The target was a STAS domain-containing protein from Chloroflexota.

Target sequence (residues cited without a prefix): MNSDFKISSEQVQASVAVTVFHVSGWLDAQSEGQLLETARLAHDEGARYLLIDMSGLDTLTSAGMRALQKVYQMYTPKDEQVKVAHLKLCNAPPQIYNVLGITGFLQNIKMYESLDDAVESFGGE

Starting antibody Fv (heavy chain H: and light chain L:, each numbered sequentially): VH: QITLKESGPTLVKPTQTLTLTCTFSGFSSSSSDNIISWIRQPPGKALEWLASILTEELKQNNPSLKSRLTVTKDTSKNQVVLTMTNMDPVDTATYYCARSELVDGEVWGFDVWGQGTLVTVSS VL: DIQMTQSPSSLSTSVGDRVTITCRASQGINNFLAWYQQKPGKAPKLLIYAASSLHSGVASRFSGSGSGTDFTFTISSLQPEDVATYFCQQDRSLPLTFGQGTKLEIK

Computed backbone of the complex, before any changes:
């Protein structure tokens, strides 16, 4: 019926260490828990800068957008004196990018057109 | 059946703040599948998109007007409210609210419109 | 901002004629284009979405085609009730933008 949601992870060293999630399939109410748990485990193991590569997503629902916002809050320190972005996105398919735009989702969570640009952006905000 | 209706003042003076309300029915106020947008049409001119809201956390203003615009959604009242500050005669237009449905992560045009309300800005 | 340019700005033709209206985007918008009909004093009505998909309840004489930057809206056989202004709208990127419209009249 729907595509399985999958996450693969890698570490990329730039100005800071960046954890990259390559996501595919459907990010929706059914897969929300998998994303949150994977993000939480990475954070418990020391990840602080997370990039979600959306190039493999088929569908992002409103529940999926809520899941991404929860990851944003999980990775954003509440008492950080200098505000820097800890979660960024890249490579959204055109239909997903359109929805993220019209809903204003990208006002607080930045989107990049390439993984390389996104990785290089961490630490330089 | 989904319906939208705009309400608010039809005459405002320059520098005043305009508040318009879009009352909707035919879908749950807690639904996150219905994007409500404000769109205006100056007399004889093209339509201009102003703002869109899915939830209080998911909303967007037109960048050219964003400091003047506030859009909010009151789920207990099935209402979306547009506030536009510092009105000027050039803002004279018919103001519409319109719905887009989010279907499987996609948005497909504005398929339901309110009847519109003409707002005249004049001293 | 993506500019939407329609042609022609007005058109006067006969019942039964084929009507063609074009819309050009200033940059690629894939198929993120809609066509609307607006009669005087009325709200717009969605006719075509995704460049070529007919909205539910819309007469089959209306059609759309194109992708990228060049789009065409067609009425296969003009009816008296089709007198209106027609305009395109892109929803590929913000701000959402509309064409200036094509006013269609009979005779």
């Amino acid at each position: 019926m729907n595509s399985d949601f999958k996450i693969s992870s890698e570490q990329v060293q730039a100005s800071v260490a960046v954890t990259v999630f390559h996501v595919s399939g459907w990010l929706d109410a059914q897969s929300e828990g998998q994303l949150l748990e994977t993000a939480r485990l990475a954070h418990d193991e020391g990840a602080r800068y997370l990039l979600i590569d959306m190039s493999g997503l088929d569908t992002l629902t409103s529940a999926g957008m809520r899941a991404l916002q929860k990851v944003y809050q999980m990775y954003t320190p509440k008492d950080e004196q200098v505000k820097v972005a800890h979660l960024k996105l890249c490579n959204a398919p055109p239909q997903i990018y359109n929805v993220l735009g019209i809903t204003g989702f990208l006002q607080n969570i930045k989107m990049y057109e390439s993984l390389d640009d996104a990785v290089e952006s961490f630490g330089g905000e | 059946q989904i319906t939208l209706k705009e309400s608010g003042p039809t005459l405002v003076k320059p520098t005043q703040t305009l508040t318009l309300t879009c009352t909707f029915s035919g879908f749950s106020s807690s639904s996150s599948d219905n994007i409500i947008s404000w769109i205006r049409q100056p007399p004889g001119k093209a339509l201009e998109w102003l703002a869109s809201i899915l939830t209080e956390e998911l909303k967007q203003n037109n960048p050219s007007l964003k400091s003047r615009l506030t859009v909010t959604k009151d789920t207990s009242k099935n209402q979306v409210v547009l506030t536009m500050t510092n009105m000027d005669p050039v803002d004279t237009a018919t103001y519409y609210c319109a719905r887009s449905e989010l279907v499987d992560g996609e948005v497909w045009g504005f398929d339901v419109w309110g009847q519109g309300t003409l707002v005249t800005v004049s001293s | 901002d993506i500019q939407m340019t329609q042609s022609p700005s007005s058109l006067s033709t006969s019942v039964g004629d084929r009507v063609t209206i074009t819309c050009r985007a200033s940059q690629g918008i894939n198929n993120f284009l809609a066509w609307y009909q607006q009669k005087p004093g009325k709200a717009p009505k969605l006719l075509i979405y995704a460049a070529s998909s007919l909205h539910s309840g819309v007469a089959s004489r209306f059609s759309g085609s194109g992708s990228g930057t060049d789009f065409t809206f067609t009425i296969s056989s003009l009816q008296p009730e089709d007198v209106a202004t027609y305009f395109c709208q892109q929803d590929r990127s913000l701000p959402l933008t509309f064409g200036q419209g094509t006013k269609l009249e009979i005779k």

All structures and effects described here were predicted by computation, and none was measured experimentally.

## Mutant 1

H:L58Y + H:E106Y made the modelled interaction much weaker than that of the starting design, the first parent. H:Leu58 had packed against Met65, Thr103 and Phe105, and H:Glu106 against Gln95. The mutant could not be placed reliably on the target, so crowding by either tyrosine remained only a possibility.

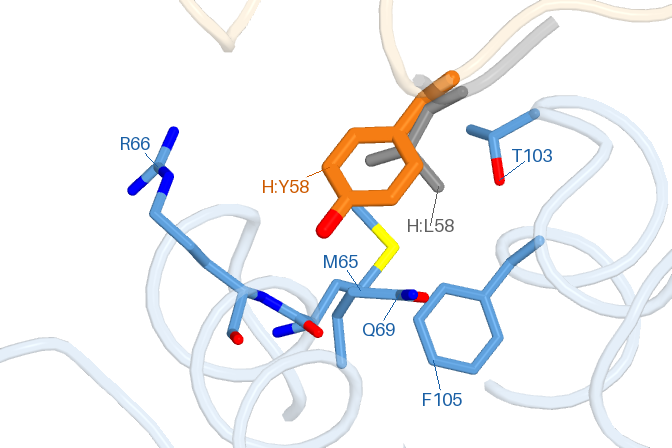
H:L58Y is shown with the old side chain in gray, the new one in orange and target residues, including Met65, Thr103 and Phe105, in blue. Throughout, dashed lines are the polar contacts of just the one model drawn; the description keeps to bonds found in a majority of the models.

## Mutant 2

H:E106F + L:L96Y also weakened the modelled interaction greatly. In the parent, H:Glu106 lay against Gln95 and L:Leu96 against Ile102, a natural pairing of aliphatic groups. Aromatic rings may have fitted poorly, but no dependable structure emerged to show which was responsible.

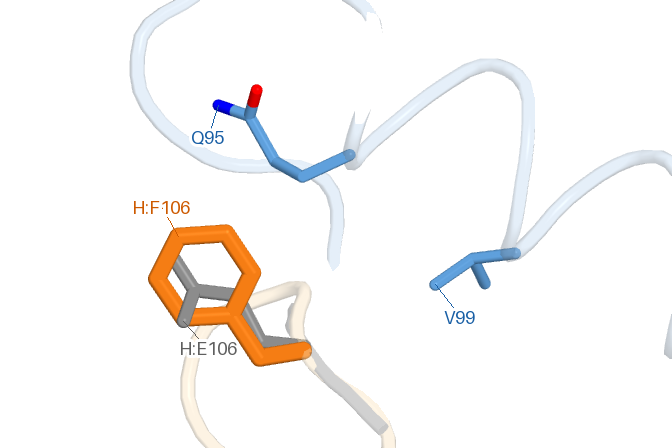
H:E106F is shown with target residues Gln95 and Val99.

## Mutant 3

With L:F32Q + L:R92K, the modelled interaction became far weaker. The ring of L:Phe32 had rested on Pro94 and Gln95, whereas L:Arg92 only grazed Pro94, Tyr97 and Asn98. Loss of the ring was therefore a plausible cause, although the mutant's binding geometry was uncertain.

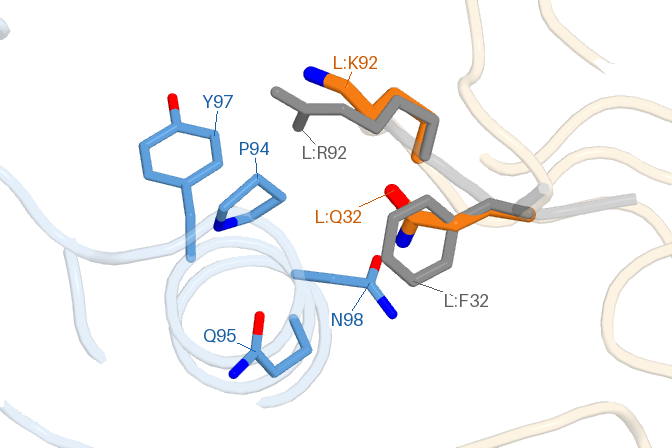
L:F32Q + L:R92K is shown with target residues Pro94, Gln95, Tyr97 and Asn98.

## Mutant 4

H:L58Y + L:F32N gave a weaker modelled interaction, and the starting design remained the parent. A bulky phenol replaced the leucine facing Met65 and Phe105, while a small amide replaced the ring on Pro94 and Gln95. Either could have disturbed packing, but the predicted complex was too uncertain to tell.

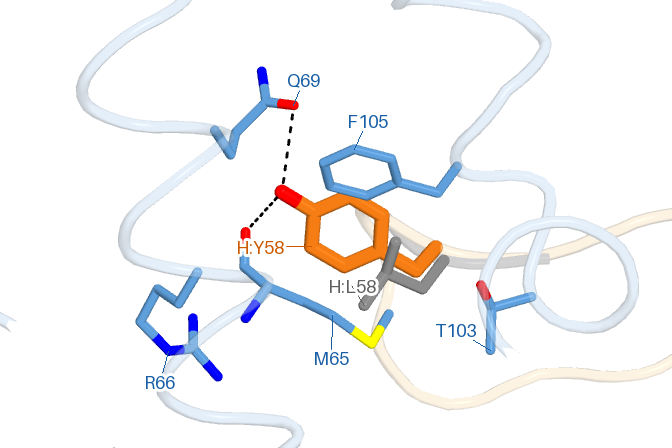
H:L58Y is shown among target residues Met65, Arg66, Gln69, Thr103 and Phe105.

## Mutant 5

H:S32D + L:L94N strengthened the modelled interaction, and this mutant became the parent. H:Asp32 kept the backbone hydrogen bond to Ser62 and exchanged serine's other bond to that residue for a salt bridge with the positively charged Arg66. Where L:Leu94 had simply packed against Gly101 and Ile102, L:Asn94 hydrogen-bonded to the Gly101 backbone while still touching Ile102.

Among other adjustments, H:Asp33 gained a hydrogen bond to Ser62, and H:Leu54 lost contact with Thr103. The new polar pairings probably helped, but their contributions were not separated.

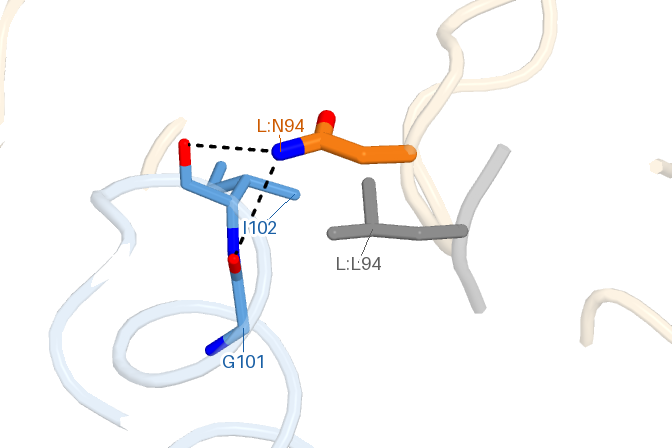
L:L94N is shown with target residues Gly101 and Ile102.

## Mutant 6

The modelled interaction weakened with H:W108S + L:N94Y. H:Trp108 had brushed Gln95, whereas serine made no lasting contact. L:Tyr94 lay against Gly101 but lacked asparagine's hydrogen bond and its packing on Ile102. Added heavy-chain contacts with Thr103 and Gln107 apparently did not compensate.

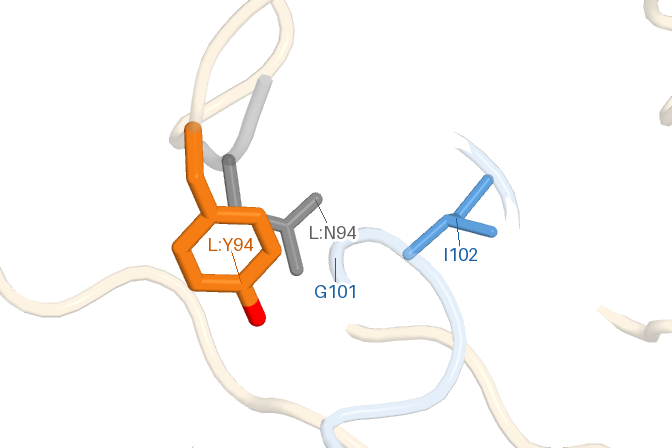
L:N94Y is shown with target residues Gly101 and Ile102.

## Mutant 7

L:N94V left the modelled interaction essentially unchanged, and asparagine was retained. Valine packed against Gly101 and Ile102 without the hydrogen bond, and H:Asp33 lost its bond to Ser62. New light-chain packing on Pro94, Tyr97 and Ile102 may have offset these losses. The asparagine hydrogen bond thus appeared dispensable when a compact side chain took its place.

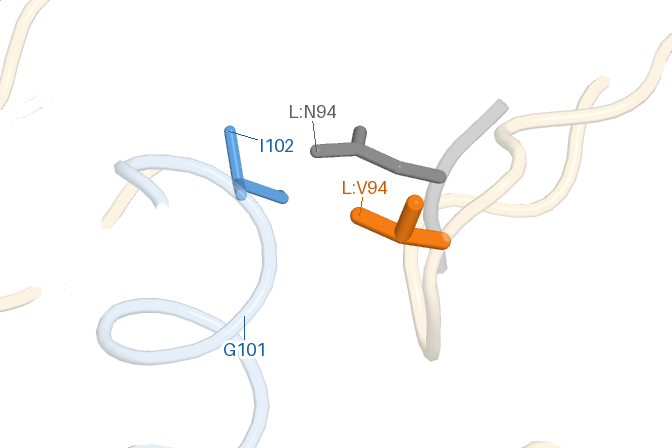
L:N94V is shown with target residues Gly101 and Ile102.

## Mutant 8

H:D33G + H:L58F weakened the modelled interaction sharply. Glycine lost the hydrogen bond from H:Asp33 to Ser62 and may have loosened the loop. H:Phe58 kept leucine's contacts with Met65, Gln69 and Phe105 and also reached Arg66. Touching more of the target did not rescue the mutant, though neither substitution could be blamed alone.

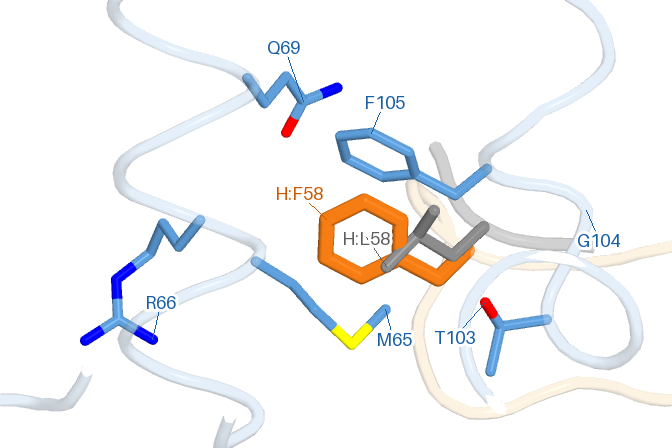
H:L58F is shown with target residues including Met65, Arg66, Gln69 and Phe105.

## Mutant 9

H:L58I + H:Q60V produced a stronger modelled interaction, and both substitutions were carried forward. H:Ile58 added Thr103 to leucine's contacts with Met65, Gln69 and Phe105. H:Gln60 had packed only against Gly104, whereas valine also met Thr103 and Gln107. Elsewhere, H:Leu54 gained contact with Met65 and H:Val107 with Val99. Together, the compact, beta-branched replacements seemed to fit the surface around Thr103 more closely.

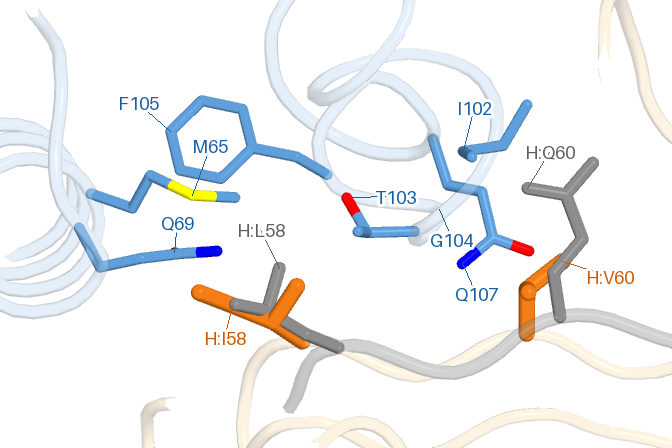
H:L58I + H:Q60V is shown with target residues including Met65, Thr103, Gly104, Phe105 and Gln107.

## Mutant 10

Relative to the new parent, H:V60T + L:F32N made the modelled interaction weaker. Threonine, similar to valine in shape but bearing a hydroxyl, stayed on Gly104 and hydrogen-bonded to Gln107, yet lost Thr103. L:Phe32 had packed against Gln95 and Asn98, while asparagine scarcely reached Asn98. The added hydrogen bond apparently did not repay the lost packing.

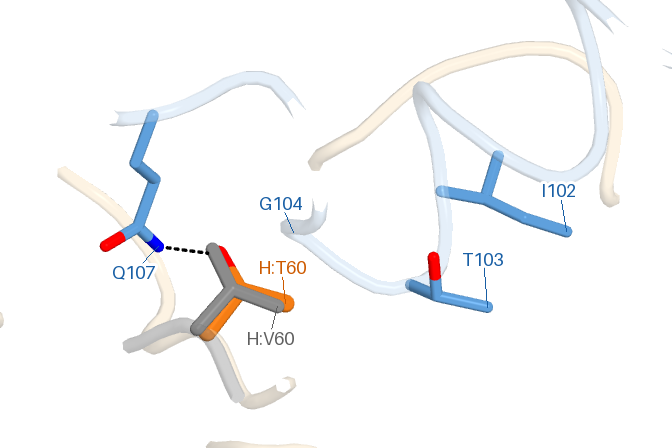
H:V60T is shown with target residues Ile102, Thr103, Gly104 and Gln107.

## Mutant 11

H:G105V made no appreciable difference to the modelled interaction and was not kept. Glycine had skimmed Thr59, Leu60, Gln95 and Val99, and valine found no steady partner. Other contacts shifted in both directions: H:Asp32, for example, traded its salt bridge with Arg66 for a backbone hydrogen bond. These changes may have cancelled out.

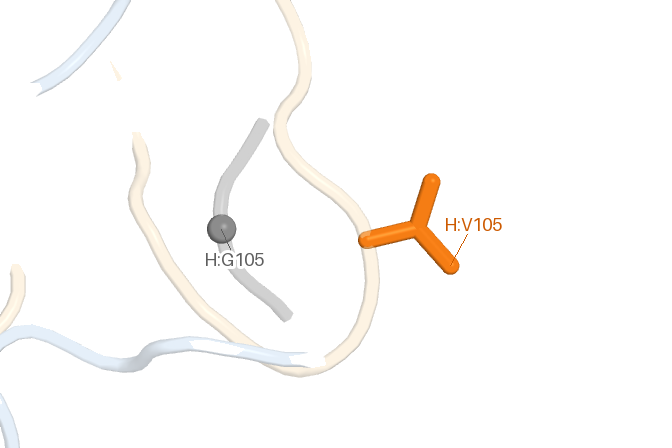
H:G105V is shown with the parent overlaid on the mutant's pose and no target residue near enough to draw.

## Mutant 12

A much weaker modelled interaction followed H:D33T + L:F32L. H:Thr33 made only glancing contact with Ser62, to which aspartate had hydrogen-bonded. L:Leu32 merely brushed Asn98, losing the ring's packing there and on Gln95. Contacts of H:Leu54 with Met65 and H:Val107 with Val99 also disappeared. Either substitution could have accounted for the decline.

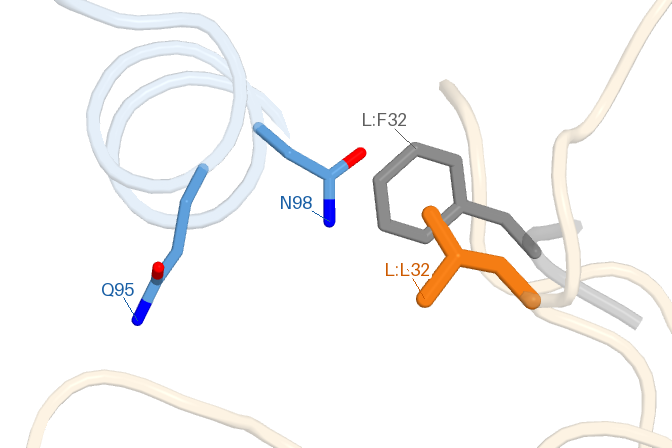
L:F32L is shown with target residues Gln95 and Asn98.

## Mutant 13

H:L54Q made the modelled interaction stronger and was incorporated into the parent. Glutamine packed against Met65, just as leucine had. The gain belonged to this single substitution, but the contacts did not explain it.

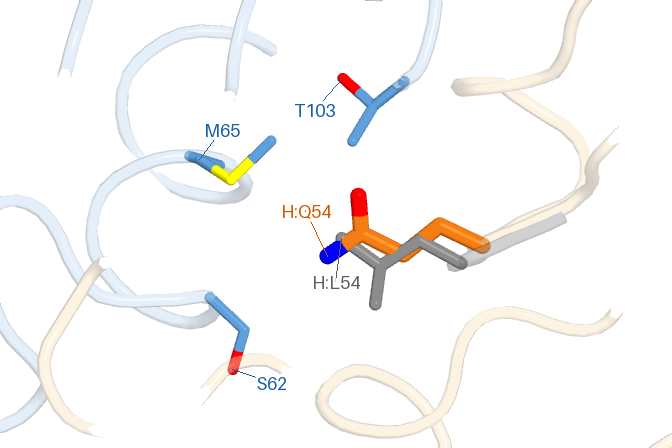
H:L54Q is shown with target residues Ser62, Met65 and Thr103.

## Mutant 14

L:N94Q + L:L96I weakened the modelled interaction. In this parent, L:Asn94 hydrogen-bonded to the backbones of Gly101 and Ile102; the longer glutamine kept only the bond and packing with Ile102. L:Ile96 lost leucine's contact with Ile102, and H:Val60 no longer packed on Thr103. Even conservative changes in length and branching seemed able to spoil the fit.

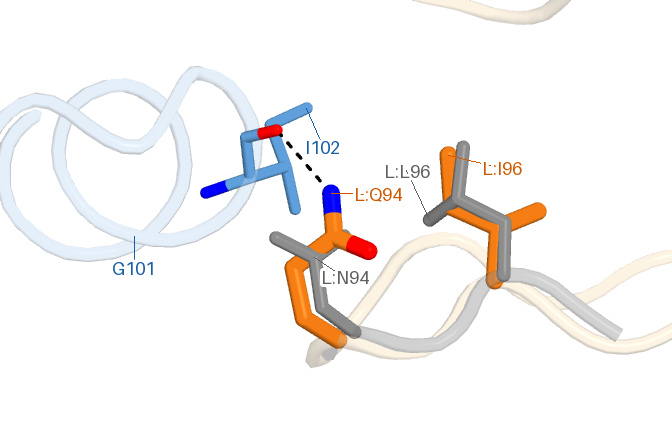
L:N94Q + L:L96I is shown with target residues Gly101 and Ile102.

## Mutant 15

With L:F32L alone, the modelled interaction stayed about the same, and the parent was kept. Leucine again gave up packing on Gln95 and Asn98 for a light touch on Asn98, and the backbone hydrogen bond from L:Asp91 to Asn98 was among other losses. The contacts did not explain this tolerance. The result nevertheless pointed to H:D33T as the main liability in mutant 12, although the parents differed at H:54.

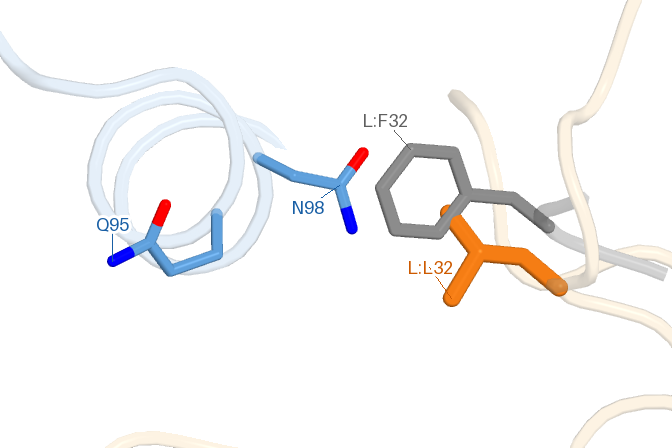
L:F32L is shown beside target residues Gln95 and Asn98.

## Mutant 16

H:I58L + L:N94F left the modelled interaction far weaker. H:Ile58 had packed against Met65, Gln69, Thr103 and Phe105, and L:Asn94 had bonded to the target backbone, but the mutant yielded no trustworthy arrangement. Because earlier parents had accommodated H:Leu58, and a mutant carrying L:Tyr94 had also fared poorly, the aromatic ring was the likelier cause.

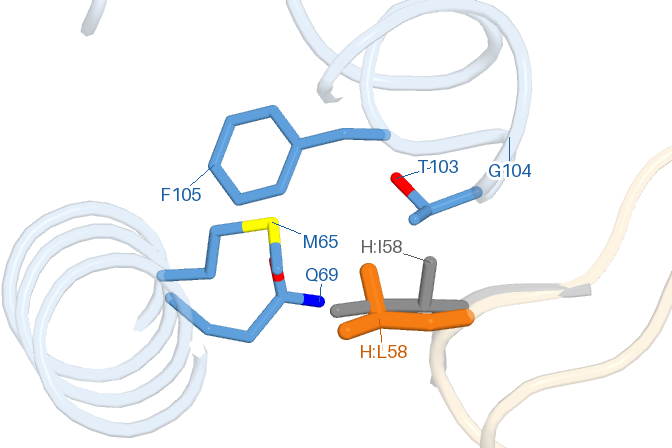
H:I58L is shown with target residues Met65, Gln69, Thr103, Gly104 and Phe105.

## The resulting design

Mutant 13 was the best overall, carrying H:S32D + H:L54Q + H:L58I + H:Q60V + L:L94N. Its modelled interaction was far stronger than that of the starting design, and its interface was predicted with confidence.

Final sequence: VH: QITLKESGPTLVKPTQTLTLTCTFSGFSSSSDDNIISWIRQPPGKALEWLASIQTEEIKVNNPSLKSRLTVTKDTSKNQVVLTMTNMDPVDTATYYCARSELVDGEVWGFDVWGQGTLVTVSS VL: DIQMTQSPSSLSTSVGDRVTITCRASQGINNFLAWYQQKPGKAPKLLIYAASSLHSGVASRFSGSGSGTDFTFTISSLQPEDVATYFCQQDRSNPLTFGQGTKLEIK

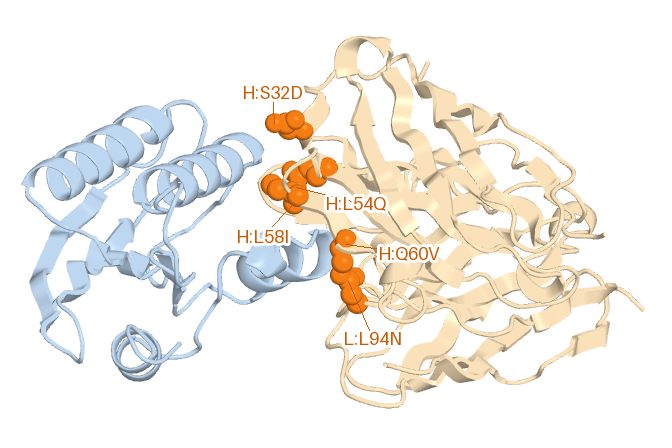
The final complex is shown with the target in pale blue, the binder in pale orange and the side chains that differ from the start as orange spheres.

The predictions favored aspartates at H:32 and H:33, pairing with Arg66 and Ser62 respectively. Across the surface from Met65 to Thr103, Phe105 and Gln107, they favored the branched aliphatic side chains of H:Ile58 and H:Val60, whose benefit was seen only as a pair. Glutamine was preferred to leucine at H:54, for reasons that remained unclear.

Around Gly101 and Ile102, the preferred arrangement was a compact residue at L:94, either asparagine bonding to the backbone or valine packing against it, with L:Leu96 alongside. H:Leu102, H:Val107 and H:Trp108 supplied further packing. At L:32, facing Gln95 and Asn98, phenylalanine and leucine served about equally.

The predictions argued against aromatic residues at H:58, H:106 or L:94, polar amides at L:32, and replacement of H:Asp33 or L:Leu96. Each of these cautions came from double mutants, so the cost of any one substitution remained an inference.